Side-chain changes in a minibinder against a Pacificimonas flava SCP2 domain

Target, an SCP2 domain-containing protein from Pacificimonas flava: MAFDFTALTQTTPVRGLPNWQIRLITAFRVGTMASRVRRDASERLSILLGGDERLRPFRIFVEELGKAWPDPFTVNPPCCAQLSFDEALMLETASLALSGKQDAFHAKLTDMLPLSVRRNLWHISRRLLTDFLKAAH

Starting binder, 92 residues: MSEELMEVFLNIKQALKYLIHKLKELLEARGGKDPKIAELLEKVRELYEELLEFYKKVKADDDISDEEIEKILEEFEKEVIEMFKELRKFEQ

Predicted starting complex, target first:
Amino acid sequence: MAFDFTALTQTTPVRGLPNWQIRLITAFRVGTMASRVRRDASERLSILLGGDERLRPFRIFVEELGKAWPDPFTVNPPCCAQLSFDEALMLETASLALSGKQDAFHAKLTDMLPLSVRRNLWHISRRLLTDFLKAAH
Amino acid sequence: MSEELMEVFLNIKQALKYLIHKLKELLEARGGKDPKIAELLEKVRELYEELLEFYKKVKADDDISDEEIEKILEEFEKEVIEMFKELRKFEQ
């Protein structure tokens, strides 16, 4: 007996996102699914990320995000047209970090993450995702 | 915890995060001075913390049955449903 809140909590659809965000969330979903079935997704991830050199920074980002998150990060299936709340928040805060909007970044996360965690997430987002944004052609 | 109960937990968790963000938006739109919105926001924050503490207990304690987990999650669902009803009053 489970109530489904999804219709009450709708977020931005994936197709409405900038291309770099579509590629990032698709890579995140593909990597998560591959991990669940214990399959190597390196080739597919490289295509999504725009090169093999982006695999290691991406995997570090995913690992650090998972450590920072206070609960299991809710990842939708790769073909899902909608973002989960966690997915939307991650993309929004990544965008704020890359744009240098520090006050907005902290305001979005203060109810979920303590200050030390938010500071670390700010720095790793800017360091690890900058090259991915440059590959957003 | 079964995959079905995990999905229920995740659904409740996402709903509470949504409620927090939405109530903050409404409160800011009213100049930060609506005491009924602020009260509901605090109740939602408290329930979110309770849910996280419950999850930590489930992760740490193998003795909690799936039947007990389901019963507790049903209580969280009932509270979240009421919180959405209250949110709708402020959106009118």

The site comprised the target's N-terminal stretch (M1 to T11), the loop from W69 to T74, and a patch formed by S84 to D86 and A107 to M112. Binder helix 1 ran across all three, with helix 2 beside the target's D71 and D111 and helix 3 over its F3 and F5. All structures and binding effects described here were computed, not measured. Each mutant was made from, and compared with, the best design so far, called the template.

1. R45K was predicted to be advantageous. On binder helix 2, the arginine had formed a salt bridge with target D111; lysine kept it and also rested against that residue. The slimmer cation may have fitted this acidic spot more closely. K45 entered the template.

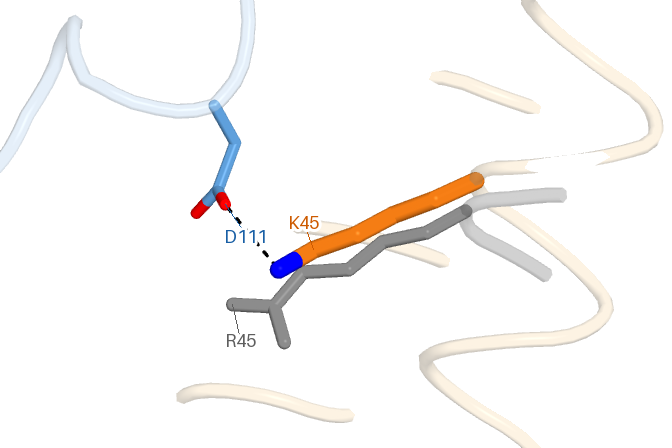
R45K beside target D111, with the old side chain in gray, the new one in orange and target residues in blue. In every panel, a dashed line is a polar contact in that particular model; the text follows the consensus of the predictions, so the two can differ.

2. With E7A, N11S and Y18F together, the modelled interface deteriorated sharply. Binder position 7 had no steady contact before or after. S11 kept the asparagine's hydrogen bond to the target's F5 backbone but lost the bond to D4 and the packing against F5, while F18 retained target T9 and let go of F85. Helix 1 seemed to loosen at separate points, though no single substitution could be blamed.

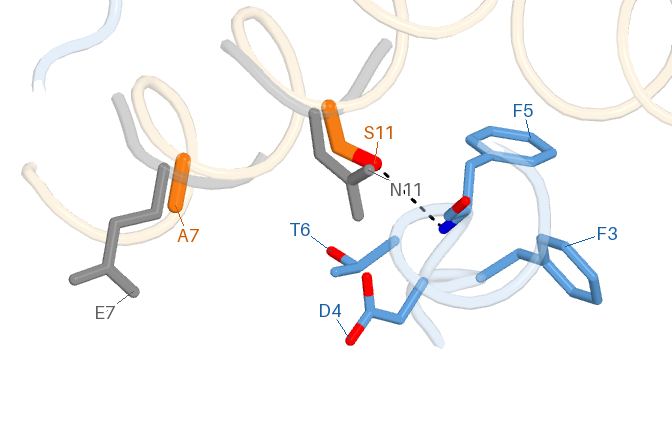
N11S and E7A, with target F3, D4, F5 and T6.

3. A15K, E70Q and F84P were jointly predicted to be severely damaging. The binder's A15 had sat against target F5, whereas lysine only grazed T9. On helix 3, Q70 lost the glutamate's contact with target M1, and P84 kept F5 but lost L8. The binder shifted, and its N11 came away from target D4 and F5. A helix-distorting proline and a long cation beside an aromatic ring were both plausible causes.

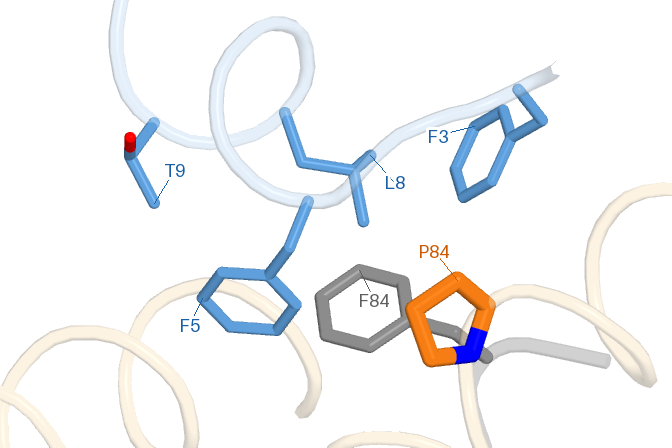
F84P, with target F3, F5, L8 and T9.

4. L10Q alone made the modelled interface deteriorate markedly. The helix 1 leucine had lain against target P72; glutamine instead hydrogen-bonded to the P72 backbone and to T74. Binder K13 already used both partners in the template, so the two side chains may have competed. Binder N11 also lost its bonds to target D4 and F5, and Y18 left target F85.

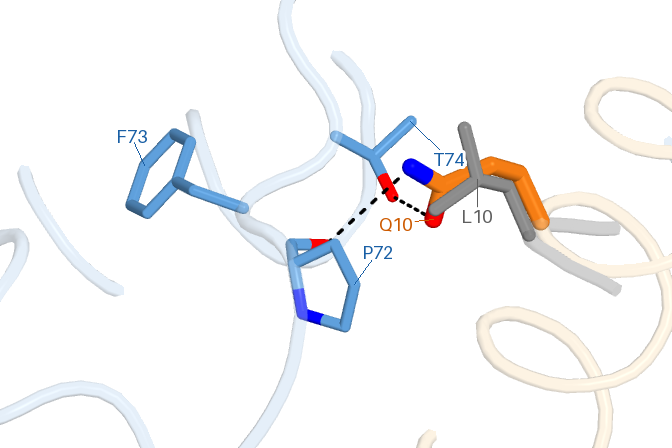
L10Q, with target P72, F73 and T74.

5. L10Q combined with K13G and I81L was predicted to be advantageous. Glycine gave up the lysine's salt bridges to target D71 and D86 and its bonds to P72 and T74. Binder Q10 now lay against P72 and bonded to the F73 backbone, while binder Q14 gained bonds to target S84 and the F85 backbone. On helix 3, L81 kept target F3 but lost F5. Removing the lysine may have made room for the glutamines, although its effect was not separated from that of I81L. All three were carried forward.

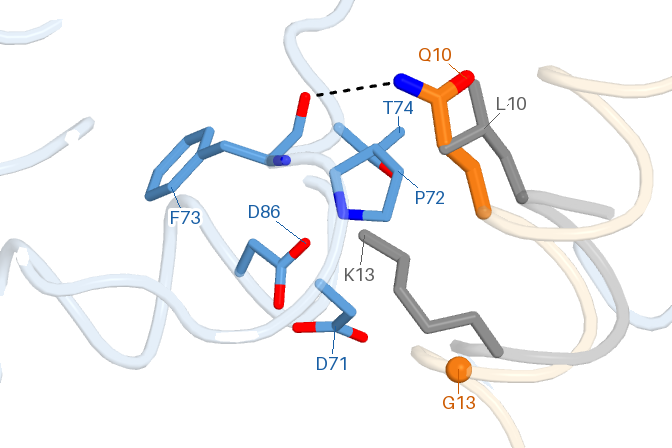
K13G and L10Q, with target D71, P72, F73, T74 and D86.

6. L52W was predicted to be damaging. The helix 2 leucine had nestled against target P70 and D71; tryptophan hydrogen-bonded to D71 and contacted P72 instead of P70. Binder Q10 lost its hold on target P72 and F73, suggesting that the bulky indole disturbed the fit along this loop. L52 stayed.

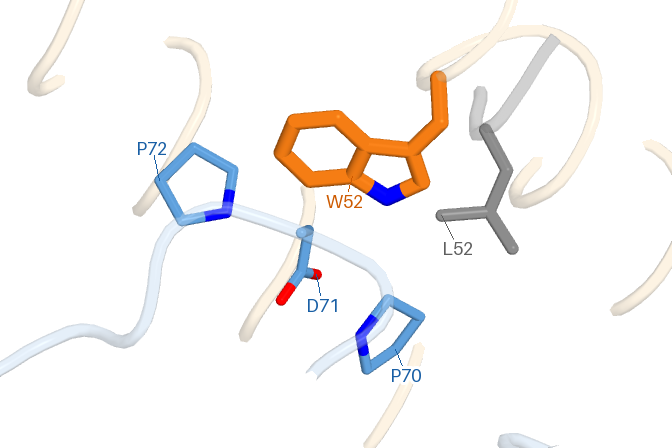
L52W, with target P70, D71 and P72.

7. The modelled interface deteriorated with Q14L, Y18F and H21N, all on helix 1. L14 still touched target T74, F85 and D86, but could not make the glutamine's hydrogen bonds to T74, S84 and the backbone of F85 and D86. F18 kept the tyrosine's contacts. N21 stayed against target F85 and bonded to K108 but lost L89. Leaving those polar partners facing a leucine was a likely cost, though Q14L was not tested alone.

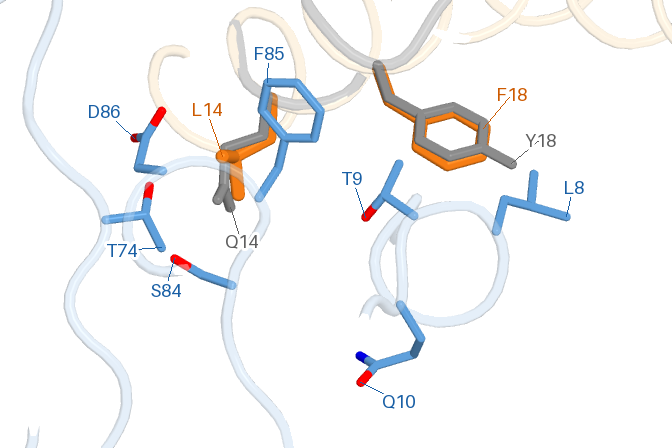
Q14L and Y18F, with target L8, T9, Q10, T74, S84, F85 and D86.

8. Y18F by itself was predicted to be tolerated. Either ring lay against target T9 and F85, so the hydroxyl appeared dispensable, which pointed to Q14L or H21N as the source of the preceding loss. With no clear gain, the template kept Y18.

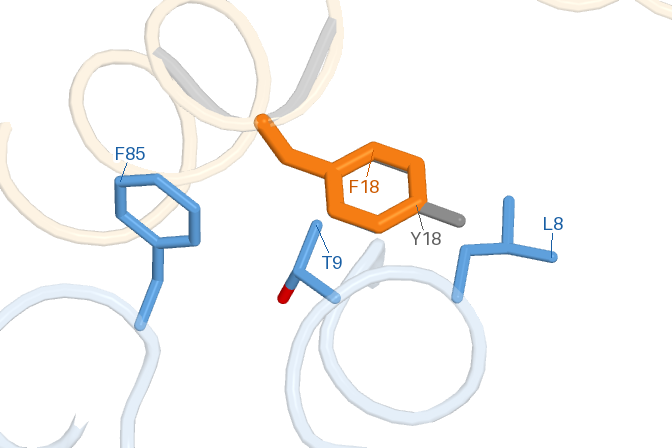
Y18F, with target L8, T9 and F85.

9. N11S left the modelled interface essentially unchanged. In this template the asparagine only brushed target F3 to T6, so there was probably little to lose, and serine made a hydrogen bond to the F5 backbone. N11S and Y18F were thus each tolerated here; mutant 2 differed in combining them with E7A on an earlier template. N11 was retained.

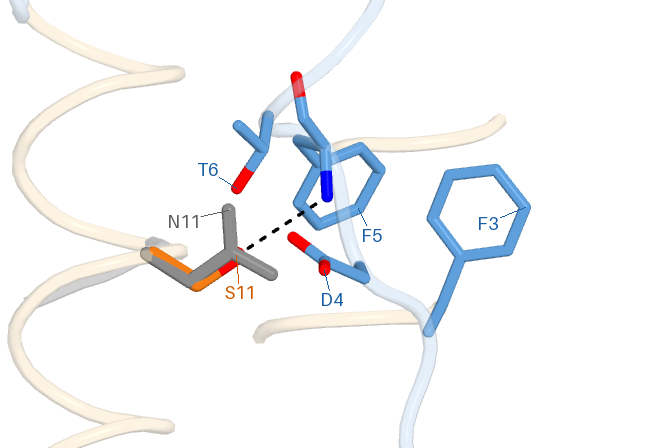
N11S, with target F3, D4, F5 and T6.

10. I20V was predicted to be tolerated, but was not adopted. Both branched side chains on helix 1 leaned against target D111, and the extra carbon of isoleucine apparently added little beside this charged residue.

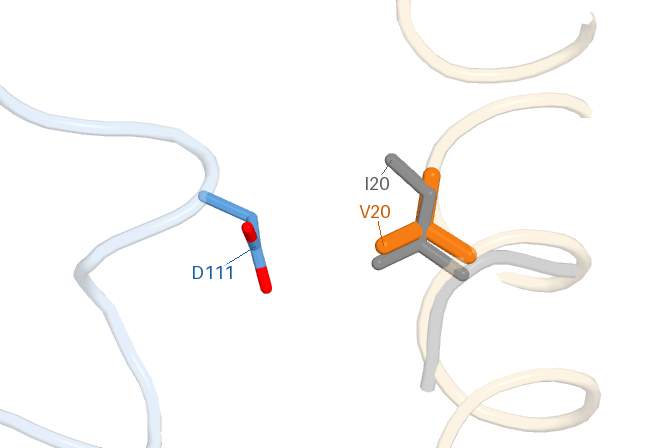
I20V, with target D111.

11. Y55Q made no appreciable difference to the modelled interface. The helix 2 tyrosine had covered target D71 and P72, while glutamine reached only D71. Binder Q10 still lay against P72, which may have made the ring expendable. Y55 remained.

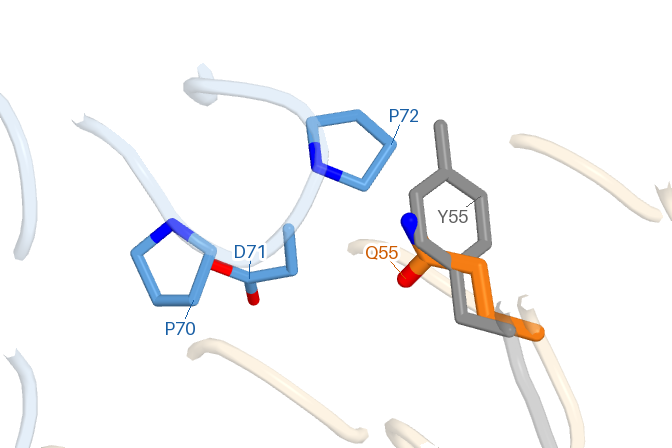
Y55Q, with target P70, D71 and P72.

12. With A15G, the modelled interface improved. Alanine had pressed against target F5, whereas glycine only skimmed F5 and T9. Binder N11 gained hydrogen bonds to the side chain and backbone of target T6, and binder F9 regained a contact with target P72, although Q14 lost some contacts. Glycine usually costs helix stability, but removing the methyl may have let the target's N-terminal stretch settle closer. G15 joined the template.

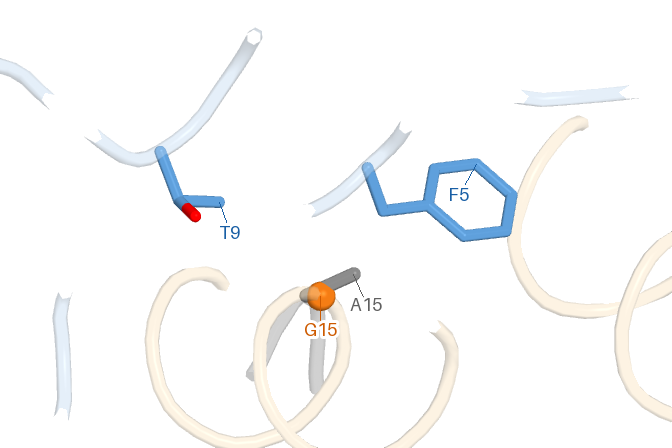
A15G, with target F5 and T9.

13. E7V was predicted to be neutral. Glutamate and valine alike made only glancing contact with target M1, so charge at this edge of helix 1 seemed to matter little. The template kept E7.

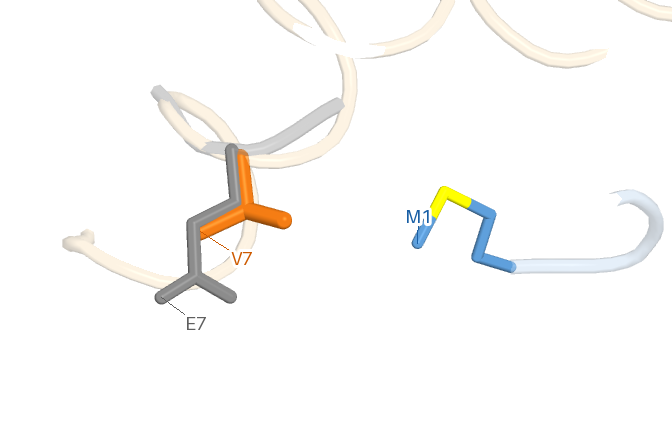
E7V, with target M1.

14. K24R was predicted to be tolerated, without displacing the template. Arginine preserved the helix 1 lysine's salt bridge to target D111 but lost its hydrogen bond to the A107 backbone. The shared positive charge was presumably what counted.

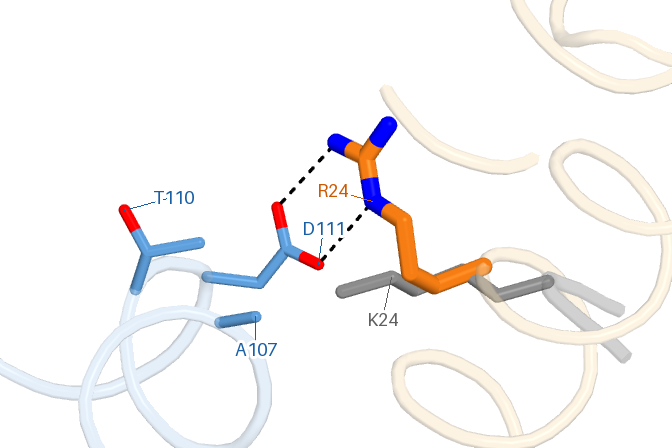
K24R, with target A107, T110 and D111.

15. N11I, G13I and Y18K together were predicted to be highly damaging. In this template binder N11 bonded to the backbone of target F3, F5 and T6 and to the T6 hydroxyl; isoleucine kept only a nonpolar contact with F5. I13 pressed on target D71, which glycine had scarcely reached. K18 kept target F85 but exchanged T9 for a bond to the backbone of target Q10. Binder M6 and F9 also left target P72. Lost hydrogen bonds, crowding and the missing ring could each have contributed.

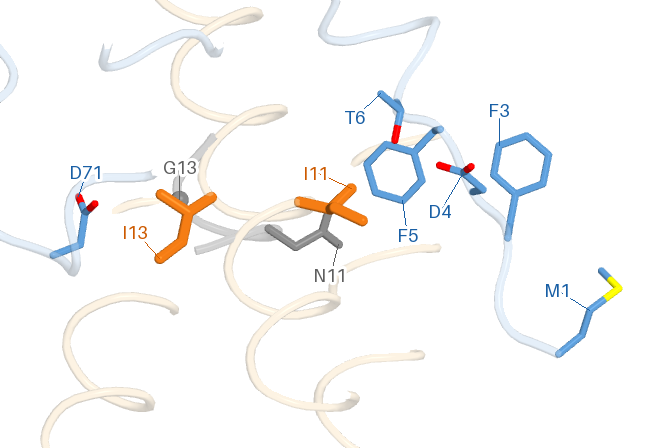
N11I and G13I, with target M1, F3, D4, F5, T6 and D71.

16. K17Q was predicted to be severely damaging. From the middle of helix 1, the lysine had formed salt bridges with target D71 and D86 while lying against F85 and M112. With glutamine, the binder could not be placed reliably, so its new contacts were unknown. A shorter, neutral side chain presumably could not hold the two carboxylates, especially with binder K13 already gone. K17 was kept.

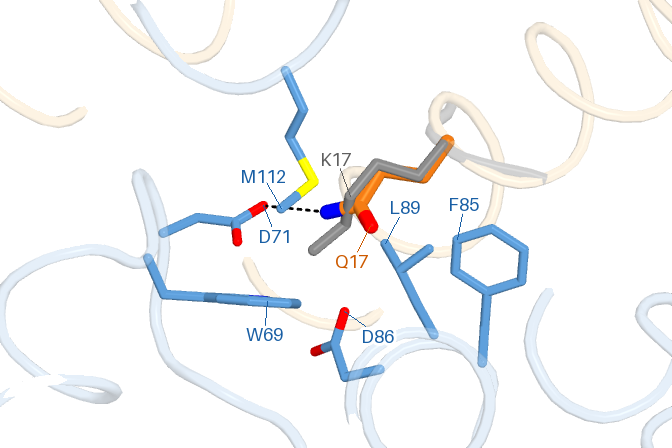
K17Q, with target W69, D71, F85, D86, L89 and M112.

The best design was mutant 12, carrying L10Q, K13G, A15G, R45K and I81L. Its interface was modelled with confidence and predicted to be far better than the starting one.

Final binder: MSEELMEVFQNIGQGLKYLIHKLKELLEARGGKDPKIAELLEKVKELYEELLEFYKKVKADDDISDEEIEKILEEFEKEVLEMFKELRKFEQ

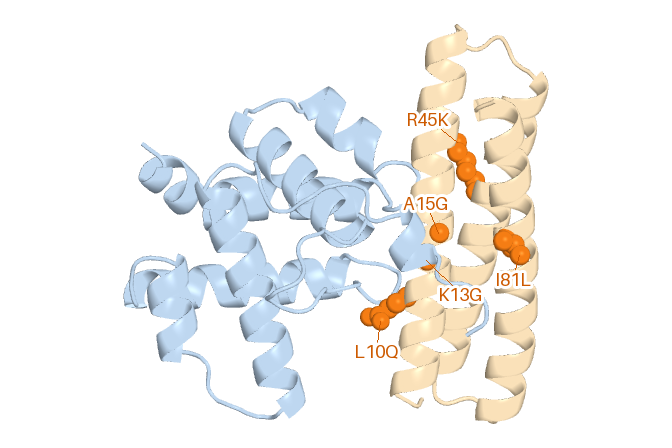
The whole final complex, with the target in pale blue, the binder in pale orange and side chains that differ from the start as orange spheres.

Against this target, the predictions favor positive charge at the acidic residues: above all lysine at binder position 17 for target D71 and D86, then lysine at 45 and either lysine or arginine at 24 for D111. They favor hydrogen-bonding side chains where the target offers backbone and hydroxyls, with binder Q14 facing T74, F85 and D86, and N11 facing F3 to T6. Nonpolar cover came from an aromatic ring at binder 18 over target T9 and F85, and from binder V80, L81 and F84 around target F3, F5 and L8, though these helix 3 positions were never varied alone.

The predictions also favor leaving room: glycine at binder 15, leucine rather than tryptophan at 52, and glutamine at 10 only in the company of G13 and L81. Binder positions 7, 20 and 55 accepted the alternatives tried. The changes to avoid are neutralizing K17, adding bulk against the target's P70 to P72 loop, and pairing binder Q10 with K13. On the weaker evidence of combined mutants, the same goes for nonpolar residues at 11 or 14, lysine at 15 or 18, and proline at 84.